# Mutating a minibinder against bacterial oligoribonuclease

The surface we are covering on bacterial oligoribonuclease has a helical stretch rich in aromatic and leucine side chains, bordered by charged residues on nearby strands and loops. Our binder has 68 residues in three helices. All structures and effects on binding here are computed, and none has been measured.

Target sequence: MRGEILWLDMEMTGLEPDVDRPLEVAAVATDWNFKTVAEFCAGIAQPAEVISPLLDANPFYKKFPKNKRSLLELCALARPLAEVERQLLDFAAAHFDTGQPLLLAGNSVHQDRRFIRQYFPRLERLLHYRMLDVSAWKVVFESKYGLKFAKKETHRAVDDIQESIAELKFYLKQVKTGKPVASPES

Starting binder: SMSEEVKDLLDEADELVDASGNPRSREAIELLQDLFDDPRENGDDDPEYFRFLVRLAGRLIDQLRRDQ

Predicted starting complex, target first:
Amino acid sequence: MRGEILWLDMEMTGLEPDVDRPLEVAAVATDWNFKTVAEFCAGIAQPAEVISPLLDANPFYKKFPKNKRSLLELCALARPLAEVERQLLDFAAAHFDTGQPLLLAGNSVHQDRRFIRQYFPRLERLLHYRMLDVSAWKVVFESKYGLKFAKKETHRAVDDIQESIAELKFYLKQVKTGKPVASPES
Amino acid sequence: SMSEEVKDLLDEADELVDASGNPRSREAIELLQDLFDDPRENGDDDPEYFRFLVRLAGRLIDQLRRDQ
């Protein structure tokens, strides 16, 4: 079965790719029925001297300083950035027709794309310029219809992606489509 | 509970490291076990703290399985 949608979620030290670093990436390949074809998750090795001061600015790690140390130790055991990109490219080649641009999907996935452009440039070259951003659907359904998706608390990075998929499916259930109608004439 | 879930994940990771024999992975599990056992750092049932441990233990398990 071939994937049609590349769902992706990154964990980062912060929001600015020029100074912040990715720490983990998860990906899920689905079709347009939102059936999972394959899953991928990897931690990303980062130099401790680079990310340690970035983590110090985060209130969570100020409250739990040993958690910062454990994150740094797990980063040291992770694969180098270039190897993780190679694994992502292998994942794409295995599950997608890479002769066609890949549709990136997720929640607020434009932020993830800024990091992909900087840290995974070979992956970026495979991506379609458009994105399936569940957050755009969230804005419409919350503001126009007062509907909120009840997100489950998750434990793994791939499960966060499955919750994004479930969220889009929740919005799609609210939509009825009849027979297609022609676009208005100009 | 979250603390039971963390313990189960750490037990699973421990079994995977025993099978592989990788000393760097042993160090990572021991660090997470120390965090789990430290009452000052576990935040007196703070859900955010245990959620962090669940995610790190899960990430370690995924890495260990891929490296097999």
């Amino acid at each position: 079965m071939r994937g049609e949608i590349l769902w992706l979620d990154m964990e980062m030290t912060g929001l600015e790719p020029d100074v912040d670093r990715p720490l983990e990436v998860a990906a899920v390949a689905t079709d347009w029925n939102f059936k999972t074809v394959a899953e991928f998750c990897a931690g990303i090795a980062q130099p401790a001297e680079v990310i340690s001061p970035l983590l110090d600015a985060n209130p969570f790690y100020k409250k739990f300083p040993k958690n910062k140390r454990s994150l740094l130790e797990l980063c040291a055991l992770a694969r180098p950035l270039a190897e993780v990109e190679r694994q992502l490219l292998d994942f794409a080649a295995a599950h997608f027709d890479t002769g066609q641009p890949l549709l990136l999907a997720g929640n607020s996935v434009h932020q993830d794309r800024r990091f992909i452009r900087q840290y995974f440039p070979r992956l970026e070259r495979l991506l379609h310029y458009r994105m399936l951003d569940v957050s755009a659907w969230k804005v419409v359904f919350e503001s126009k219809y007062g509907l909120k998706f009840a997100k489950k608390e998750t434990h793994r990075a791939v499960d966060d992606i499955q919750e994004s998929i479930a969220e889009l499916k929740f919005y799609l259930k609210q939509v009825k489509t009849g027979k297609p109608v022609a676009s208005p004439e100009s | 509970s979250m603390s039971e879930e963390v313990k189960d994940l750490l037990d699973e990771a421990d079994e995977l490291v025993d099978a592989s024999g990788n000393p760097r992975s042993r160090e990572a599990i021991e660090l997470l076990q120390d965090l789990f056992d430290d009452p000052r750092e576990n935040g007196d049932d703070d859900p955010e703290y245990f959620r962090f441990l669940v995610r790190l233990a899960g990430r370690l398990i995924d890495q260990l399985r891929r490296d097999q």

At the outset, the binder's second helix lies along target residues Lys66 to Leu77. Its third helix runs from the target's Phe60 and Phe64 past Glu24 to Arg79, and its first reaches the target's His155. Each trial mutates the best binder so far, the working design, and is compared with it.

1. We begin with Tyr49Gln, in the third helix, and the predicted effect is large and positive. Tyrosine rests against the target's Phe64 and Asn67. Glutamine keeps the Phe64 contact and hydrogen-bonds to Asn67, so a slimmer, polar side chain seems to suit this spot. This becomes the working design.

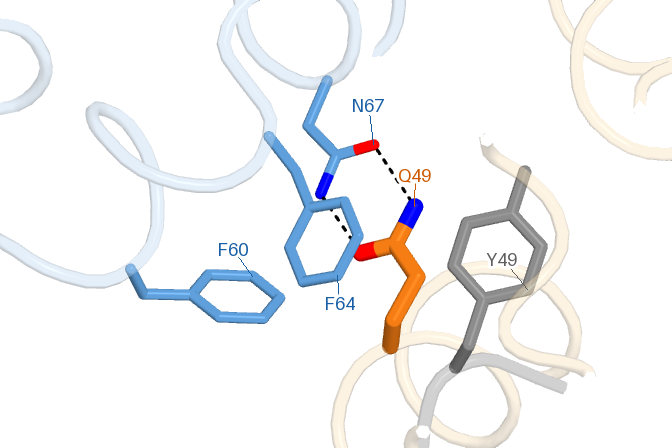
Tyr49Gln near target Phe60, Phe64 and Asn67, with the old side chain in gray, the new one in orange and target residues in blue. Each close-up shows one of several predicted models, with close polar atoms joined by dashes; a bond that most other predictions lack is treated as absent in the text.

2. Glu27Lys/Arg66Gln is predicted to strengthen binding. In the second helix, Glu27 pairs with the target's Arg69 but sits near its Glu73. Lysine reverses this, pairing with Glu73 while lying near Arg69. In the third helix, Gln66 keeps arginine's hydrogen bond to the backbone of target Cys41 and gives up contact with Ala42. We cannot divide the credit, and both mutations are carried forward.

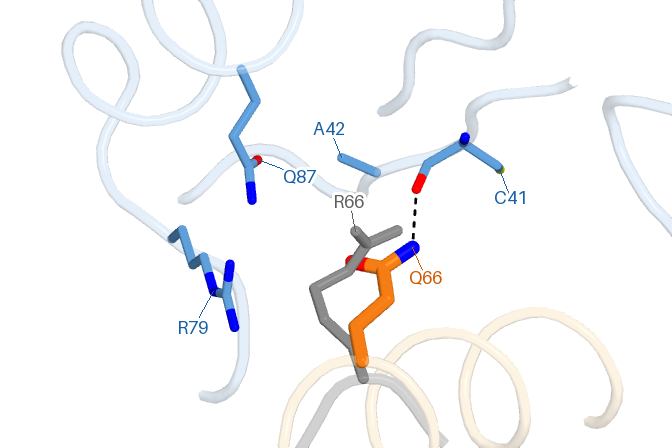
Arg66Gln with target Cys41, Ala42, Arg79 and Gln87.

3. Leu35Ala/Leu56Asp is expected to be a weaker binder. Ala35, in the second helix, still touches the target's Lys66. In the third, Leu56 nestles against target Ser70, Leu71 and Leu74, whereas aspartate retains only Leu74. Placing a charge among leucines is a likely cost, though the alanine may contribute. We keep neither.

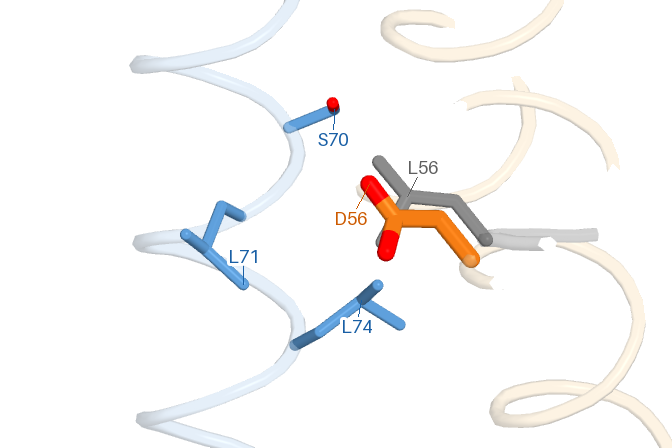
Leu56Asp with target Ser70, Leu71 and Leu74.

4. For Leu35Ile/Arg59Leu, the predicted effect is positive. Isoleucine maintains the contact with target Lys66, and the neighbouring binder residue Asp34 gains a salt bridge to that lysine. In the third helix, Leu59 stays against target Glu24 but loses arginine's contact with Leu74 and its hydrogen bond to the Leu23 backbone. Those losses offer no obvious reason for a gain. Both mutations join the working design.

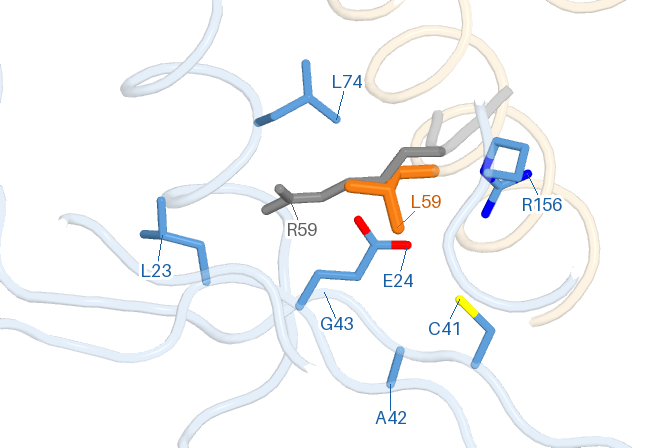
Arg59Leu amid target Leu23, Glu24, Leu74 and their neighbours.

5. Glu5Met/Leu32Ile is predicted to be strongly deleterious. Methionine, in the first helix, still touches the target's His155 but lacks glutamate's hydrogen bond to it. Residue 32, in the second helix, only grazes target Ser70 in either form. Elsewhere, binder Arg55 loses its packing against target Glu11. These modest changes do not explain so large a drop, and the pair is discarded.

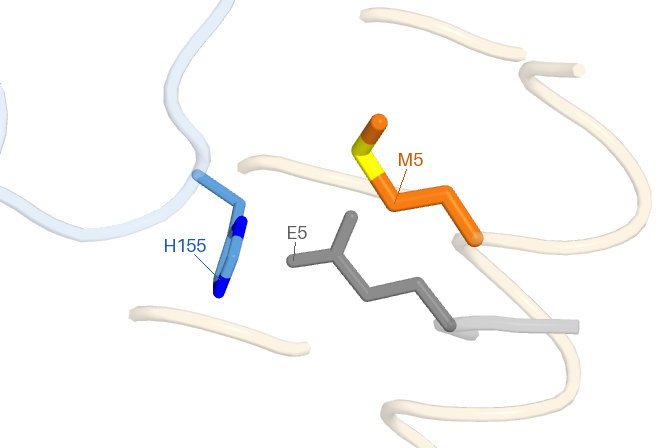
Glu5Met beside target His155.

6. Gln63Arg, in the third helix, is predicted to be neutral. Glutamine only brushes target residues Leu77 to Arg79. Arginine lies against Leu77 and hydrogen-bonds to its backbone, but also brings a positive charge near Arg79. Gain and repulsion may cancel, and Gln63 stays.

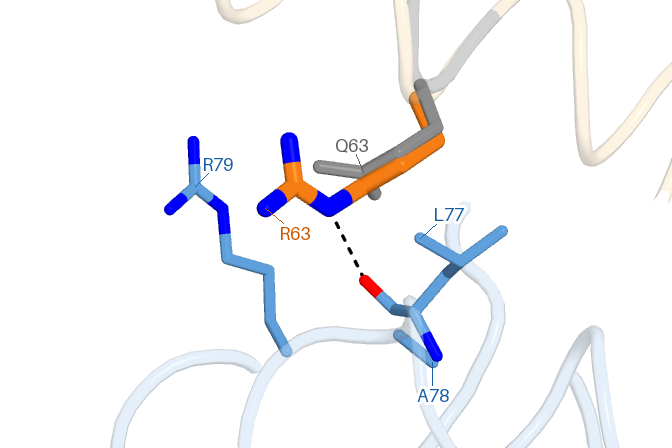
Gln63Arg with target Leu77, Ala78 and Arg79.

7. Leu59Arg restores the starting residue and is predicted to leave binding about the same. Arginine adds a salt bridge to target Glu24 and contacts with Gly43 and Leu74. Since either side chain serves here, the gain in trial 4 probably owes more to Leu35Ile. The working design retains Leu59.

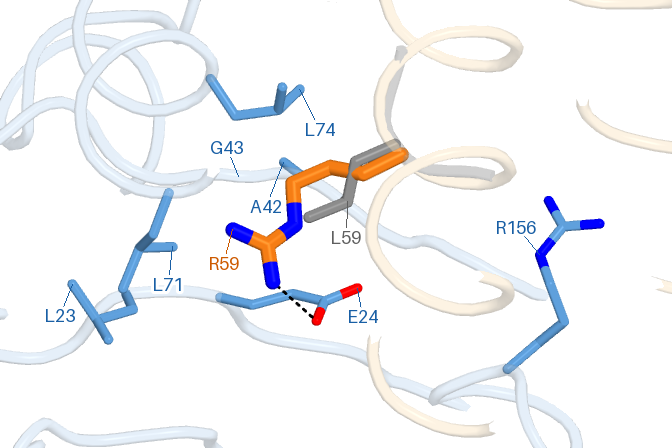
Leu59Arg amid target Glu24, Gly43, Leu74 and their neighbours.

8. Arg55Lys, in the third helix, is predicted to weaken binding. Arginine lies against the target's Glu11 and forms salt bridges with both Glu11 and Glu24. Lysine pairs with Glu11 and Asp160 instead. Positive charge alone is apparently not enough, and the broad guanidinium group may span this acidic cluster better. Arg55 stays.

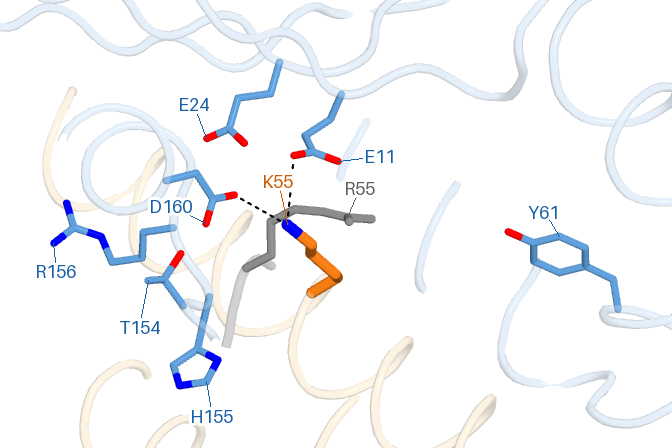
Arg55Lys with target Glu11, Glu24, Asp160 and nearby residues.

9. Glu41Met/Arg51Asp is expected to be a much weaker binder. In the loop before the third helix, residue 41 trades target Lys66 for Phe60 and Phe64. Within that helix, Arg51 pairs with target Glu153 and touches His155, while aspartate makes no lasting contact, plausibly because Glu153 repels it. The whole binder also shifts, so blame is hard to assign. We drop both.

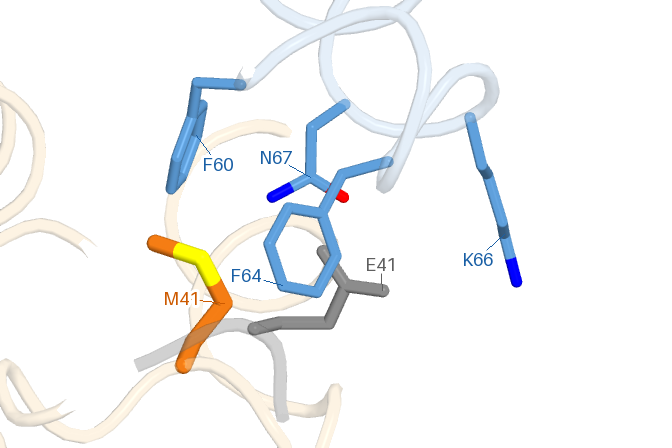
Glu41Met with target Phe60, Phe64, Lys66 and Asn67.

10. Glu5Ile is predicted to be neutral. Isoleucine touches target His155 without glutamate's hydrogen bond, and binder Asp34 loses its salt bridge to target Lys66. Neither interaction looks essential, so the drop in trial 5 more likely involves methionine itself or Leu32Ile. We stay with Glu5.

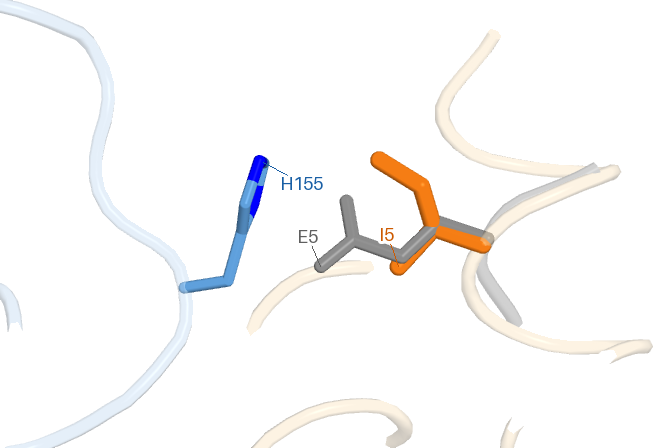
Glu5Ile beside target His155.

11. With Asp34Lys/Glu41Arg, the predicted effect is large and negative. Asp34 in the second helix pairs with the target's Lys66, and Glu41 in the loop rests against it. Neither replacement holds a steady contact with the target. Turning both acids into bases probably makes this region unwelcoming to the lysine, and we keep the acids.

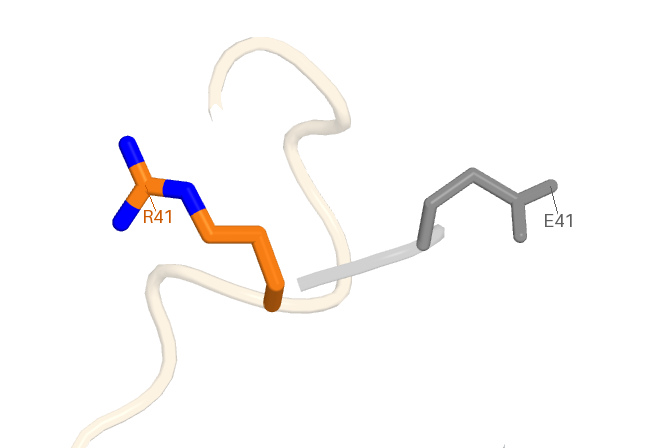
Glu41Arg, with no target residue close enough to be drawn.

12. Ile35Phe/Glu48Ile is predicted to weaken binding sharply. In the working design, Ile35 meets target Lys66, and Glu48, in the third helix, meets Phe60. The mutant cannot be placed reliably on the target, so we have no new contacts to read. Crowding by the phenylalanine ring is one possibility, but either mutation could be responsible. Neither is kept.

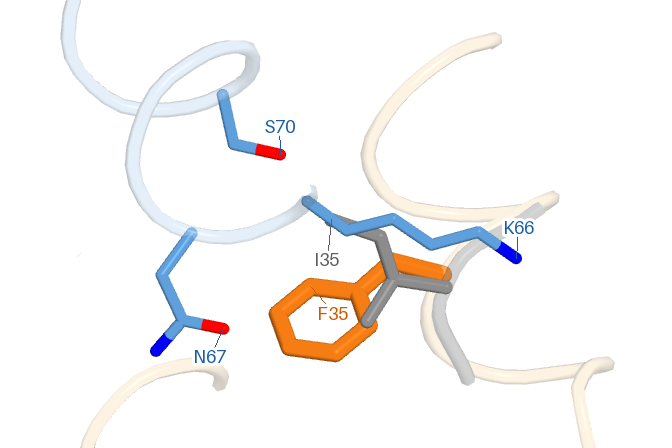
Ile35Phe with target Lys66, Asn67 and Ser70.

13. Gln49Trp is expected to be a far weaker binder. Glutamine touches target Phe64 and hydrogen-bonds to Asn67, while with tryptophan no dependable binding arrangement emerges. Together with trial 1, this suggests that large rings fit poorly here, despite the aromatic neighbours. Gln49 stays.

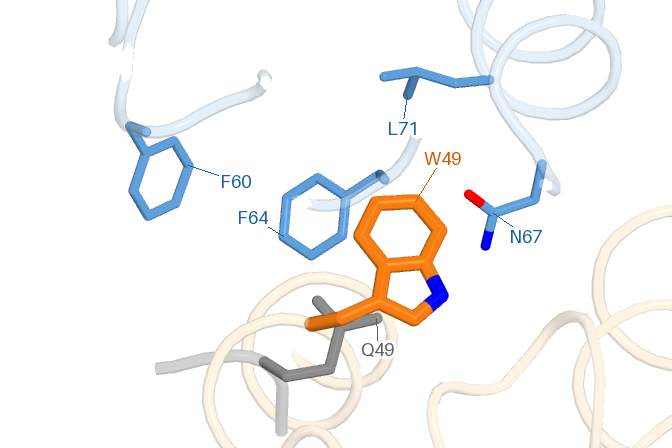
Gln49Trp with target Phe60, Phe64, Asn67 and Leu71.

14. Gln49Tyr/Arg55Gln is predicted to be highly deleterious. The binder's position becomes too uncertain to describe contacts. The pair undoes trial 1 and removes the charge that engages target Glu11 and Glu24. Earlier single mutations suggest that both changes cost something, and we take neither forward.

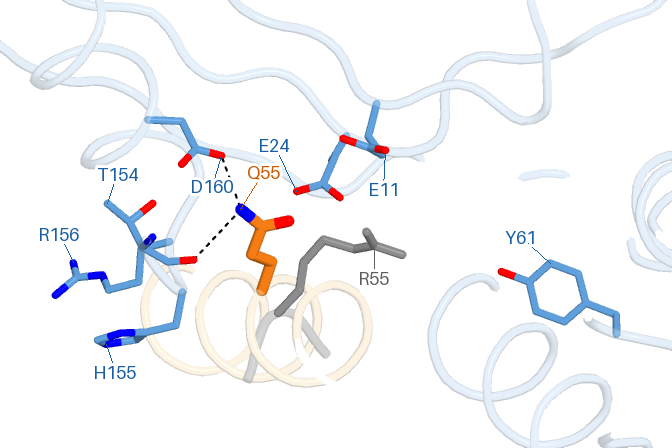
Arg55Gln with target Glu11, Glu24, Asp160 and nearby residues.

15. For Leu60Phe, in the third helix, the predicted effect is strongly negative. Leucine only skims the target's Leu74 and Leu77, whereas phenylalanine presses against both. The added hydrophobic contact does not explain the result, though the ring might disturb how the binder's own helices fit together. Leu60 remains.

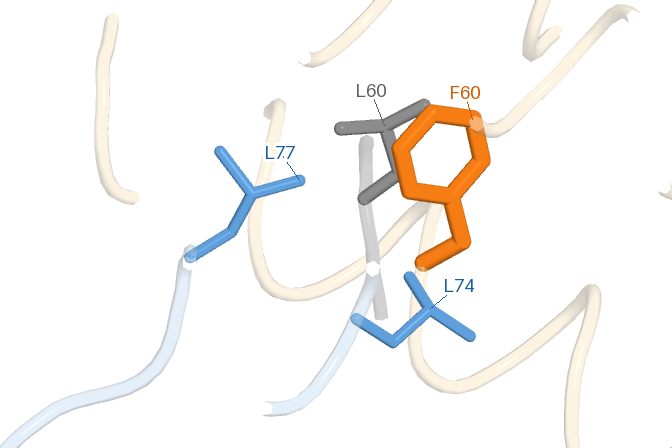
Leu60Phe with target Leu74 and Leu77.

16. Ala28Lys/Phe52Tyr is predicted to weaken binding greatly. In the second helix, Ala28 lies just within reach of target Glu73, Leu74 and Leu77, and lysine settles against Leu77. In the third, Tyr52 keeps phenylalanine's contacts with target Phe60, Tyr61 and Asn67 and adds a hydrogen bond to Tyr61. Both mutations bring polar groups into largely hydrophobic surroundings, which may be the cost. Both are set aside.

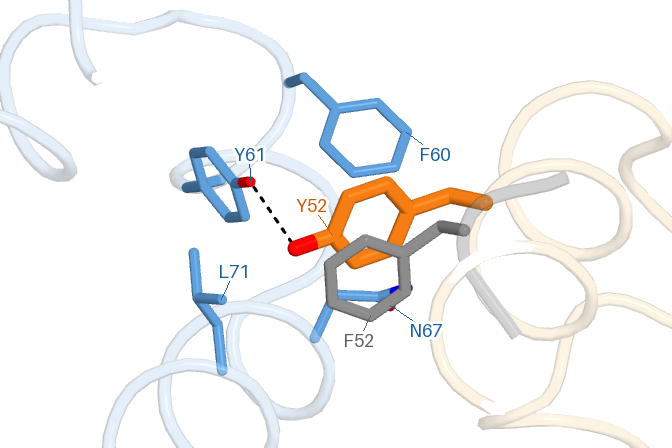
Phe52Tyr with target Phe60, Tyr61, Asn67 and Leu71.

17. Leu31Val/Phe52Tyr is expected to be a much weaker binder. In the second helix, the shorter valine keeps target Arg69 and Ser70 but loses Glu73. Tyr52 retains the ring contacts and this time hydrogen-bonds to target Ser70 and the Asn67 backbone. Tyrosine is shared with the previous trial, which casts suspicion on its hydroxyl, although it is never tested alone. The working design is unchanged.

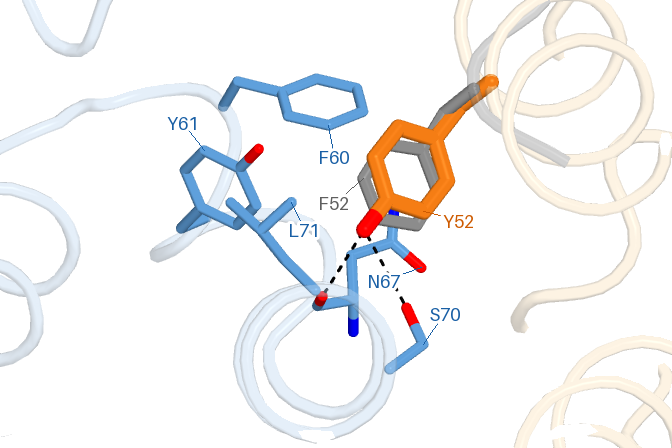
Phe52Tyr with target Phe60, Tyr61, Asn67, Ser70 and Leu71.

18. Ile35Leu/Gln49Ile is predicted to be strongly deleterious. Residue 35 moves from target Lys66 to Asn67 and Ser70. Ile49 touches target Phe60 and Phe64 but cannot hydrogen-bond to Asn67. Losing that bond would fit the other results at position 49, though reversing Leu35Ile may also matter. We keep neither.

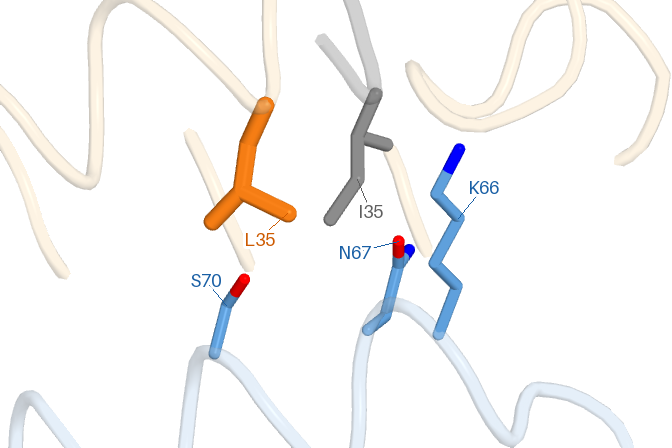
Ile35Leu with target Lys66, Asn67 and Ser70.

The best design overall is the one from trial 4, carrying Glu27Lys/Leu35Ile/Tyr49Gln/Arg59Leu/Arg66Gln. It is expected to be a much stronger binder than the start, and its interface is modelled with confidence.

Final binder: SMSEEVKDLLDEADELVDASGNPRSRKAIELLQDIFDDPRENGDDDPEQFRFLVRLAGLLIDQLRQDQ

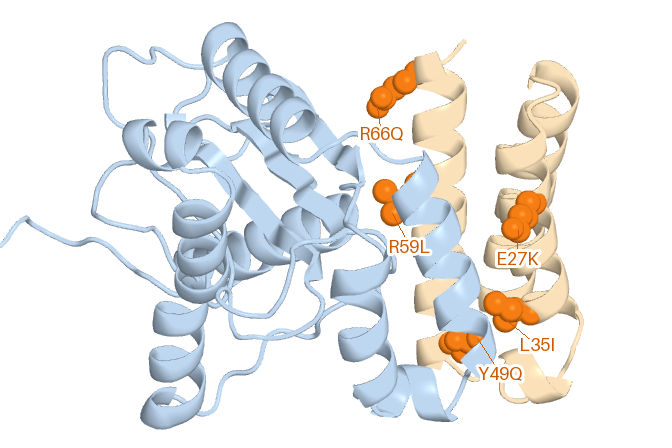
The whole final complex, with the target in pale blue, the binder in pale orange and side chains that differ from the start as orange spheres.

So what does this target want? The predictions favor an interface carried mainly by the binder's third helix. The clearest preferences are glutamine at 49, touching target Phe64 and hydrogen-bonding to Asn67, and arginine at 55, bridging target Glu11 and Glu24. Paired mutations also point, less firmly, to phenylalanine at 52 against target Phe60 and Tyr61, leucine at 56 against Leu71 and Leu74, and arginine at 51 beside Glu153.

Along the second helix and the following loop, the predictions favor isoleucine at 35 and acids at 34 and 41, around target Lys66. Lys27, facing target Glu73, and Gln66, near target Arg79 in the final model, are supported only as a pair. Positions 5, 59 and 63 each tolerate an alternative.

The predictions argue against large rings at 49 and 60, lysine at 55 and, more tentatively, a charge at 56, a hydroxyl at 52 or bases facing target Lys66. On this surface, extra contacts often bring no predicted gain, and the favored side chains appear to be those that match their site in both size and polarity.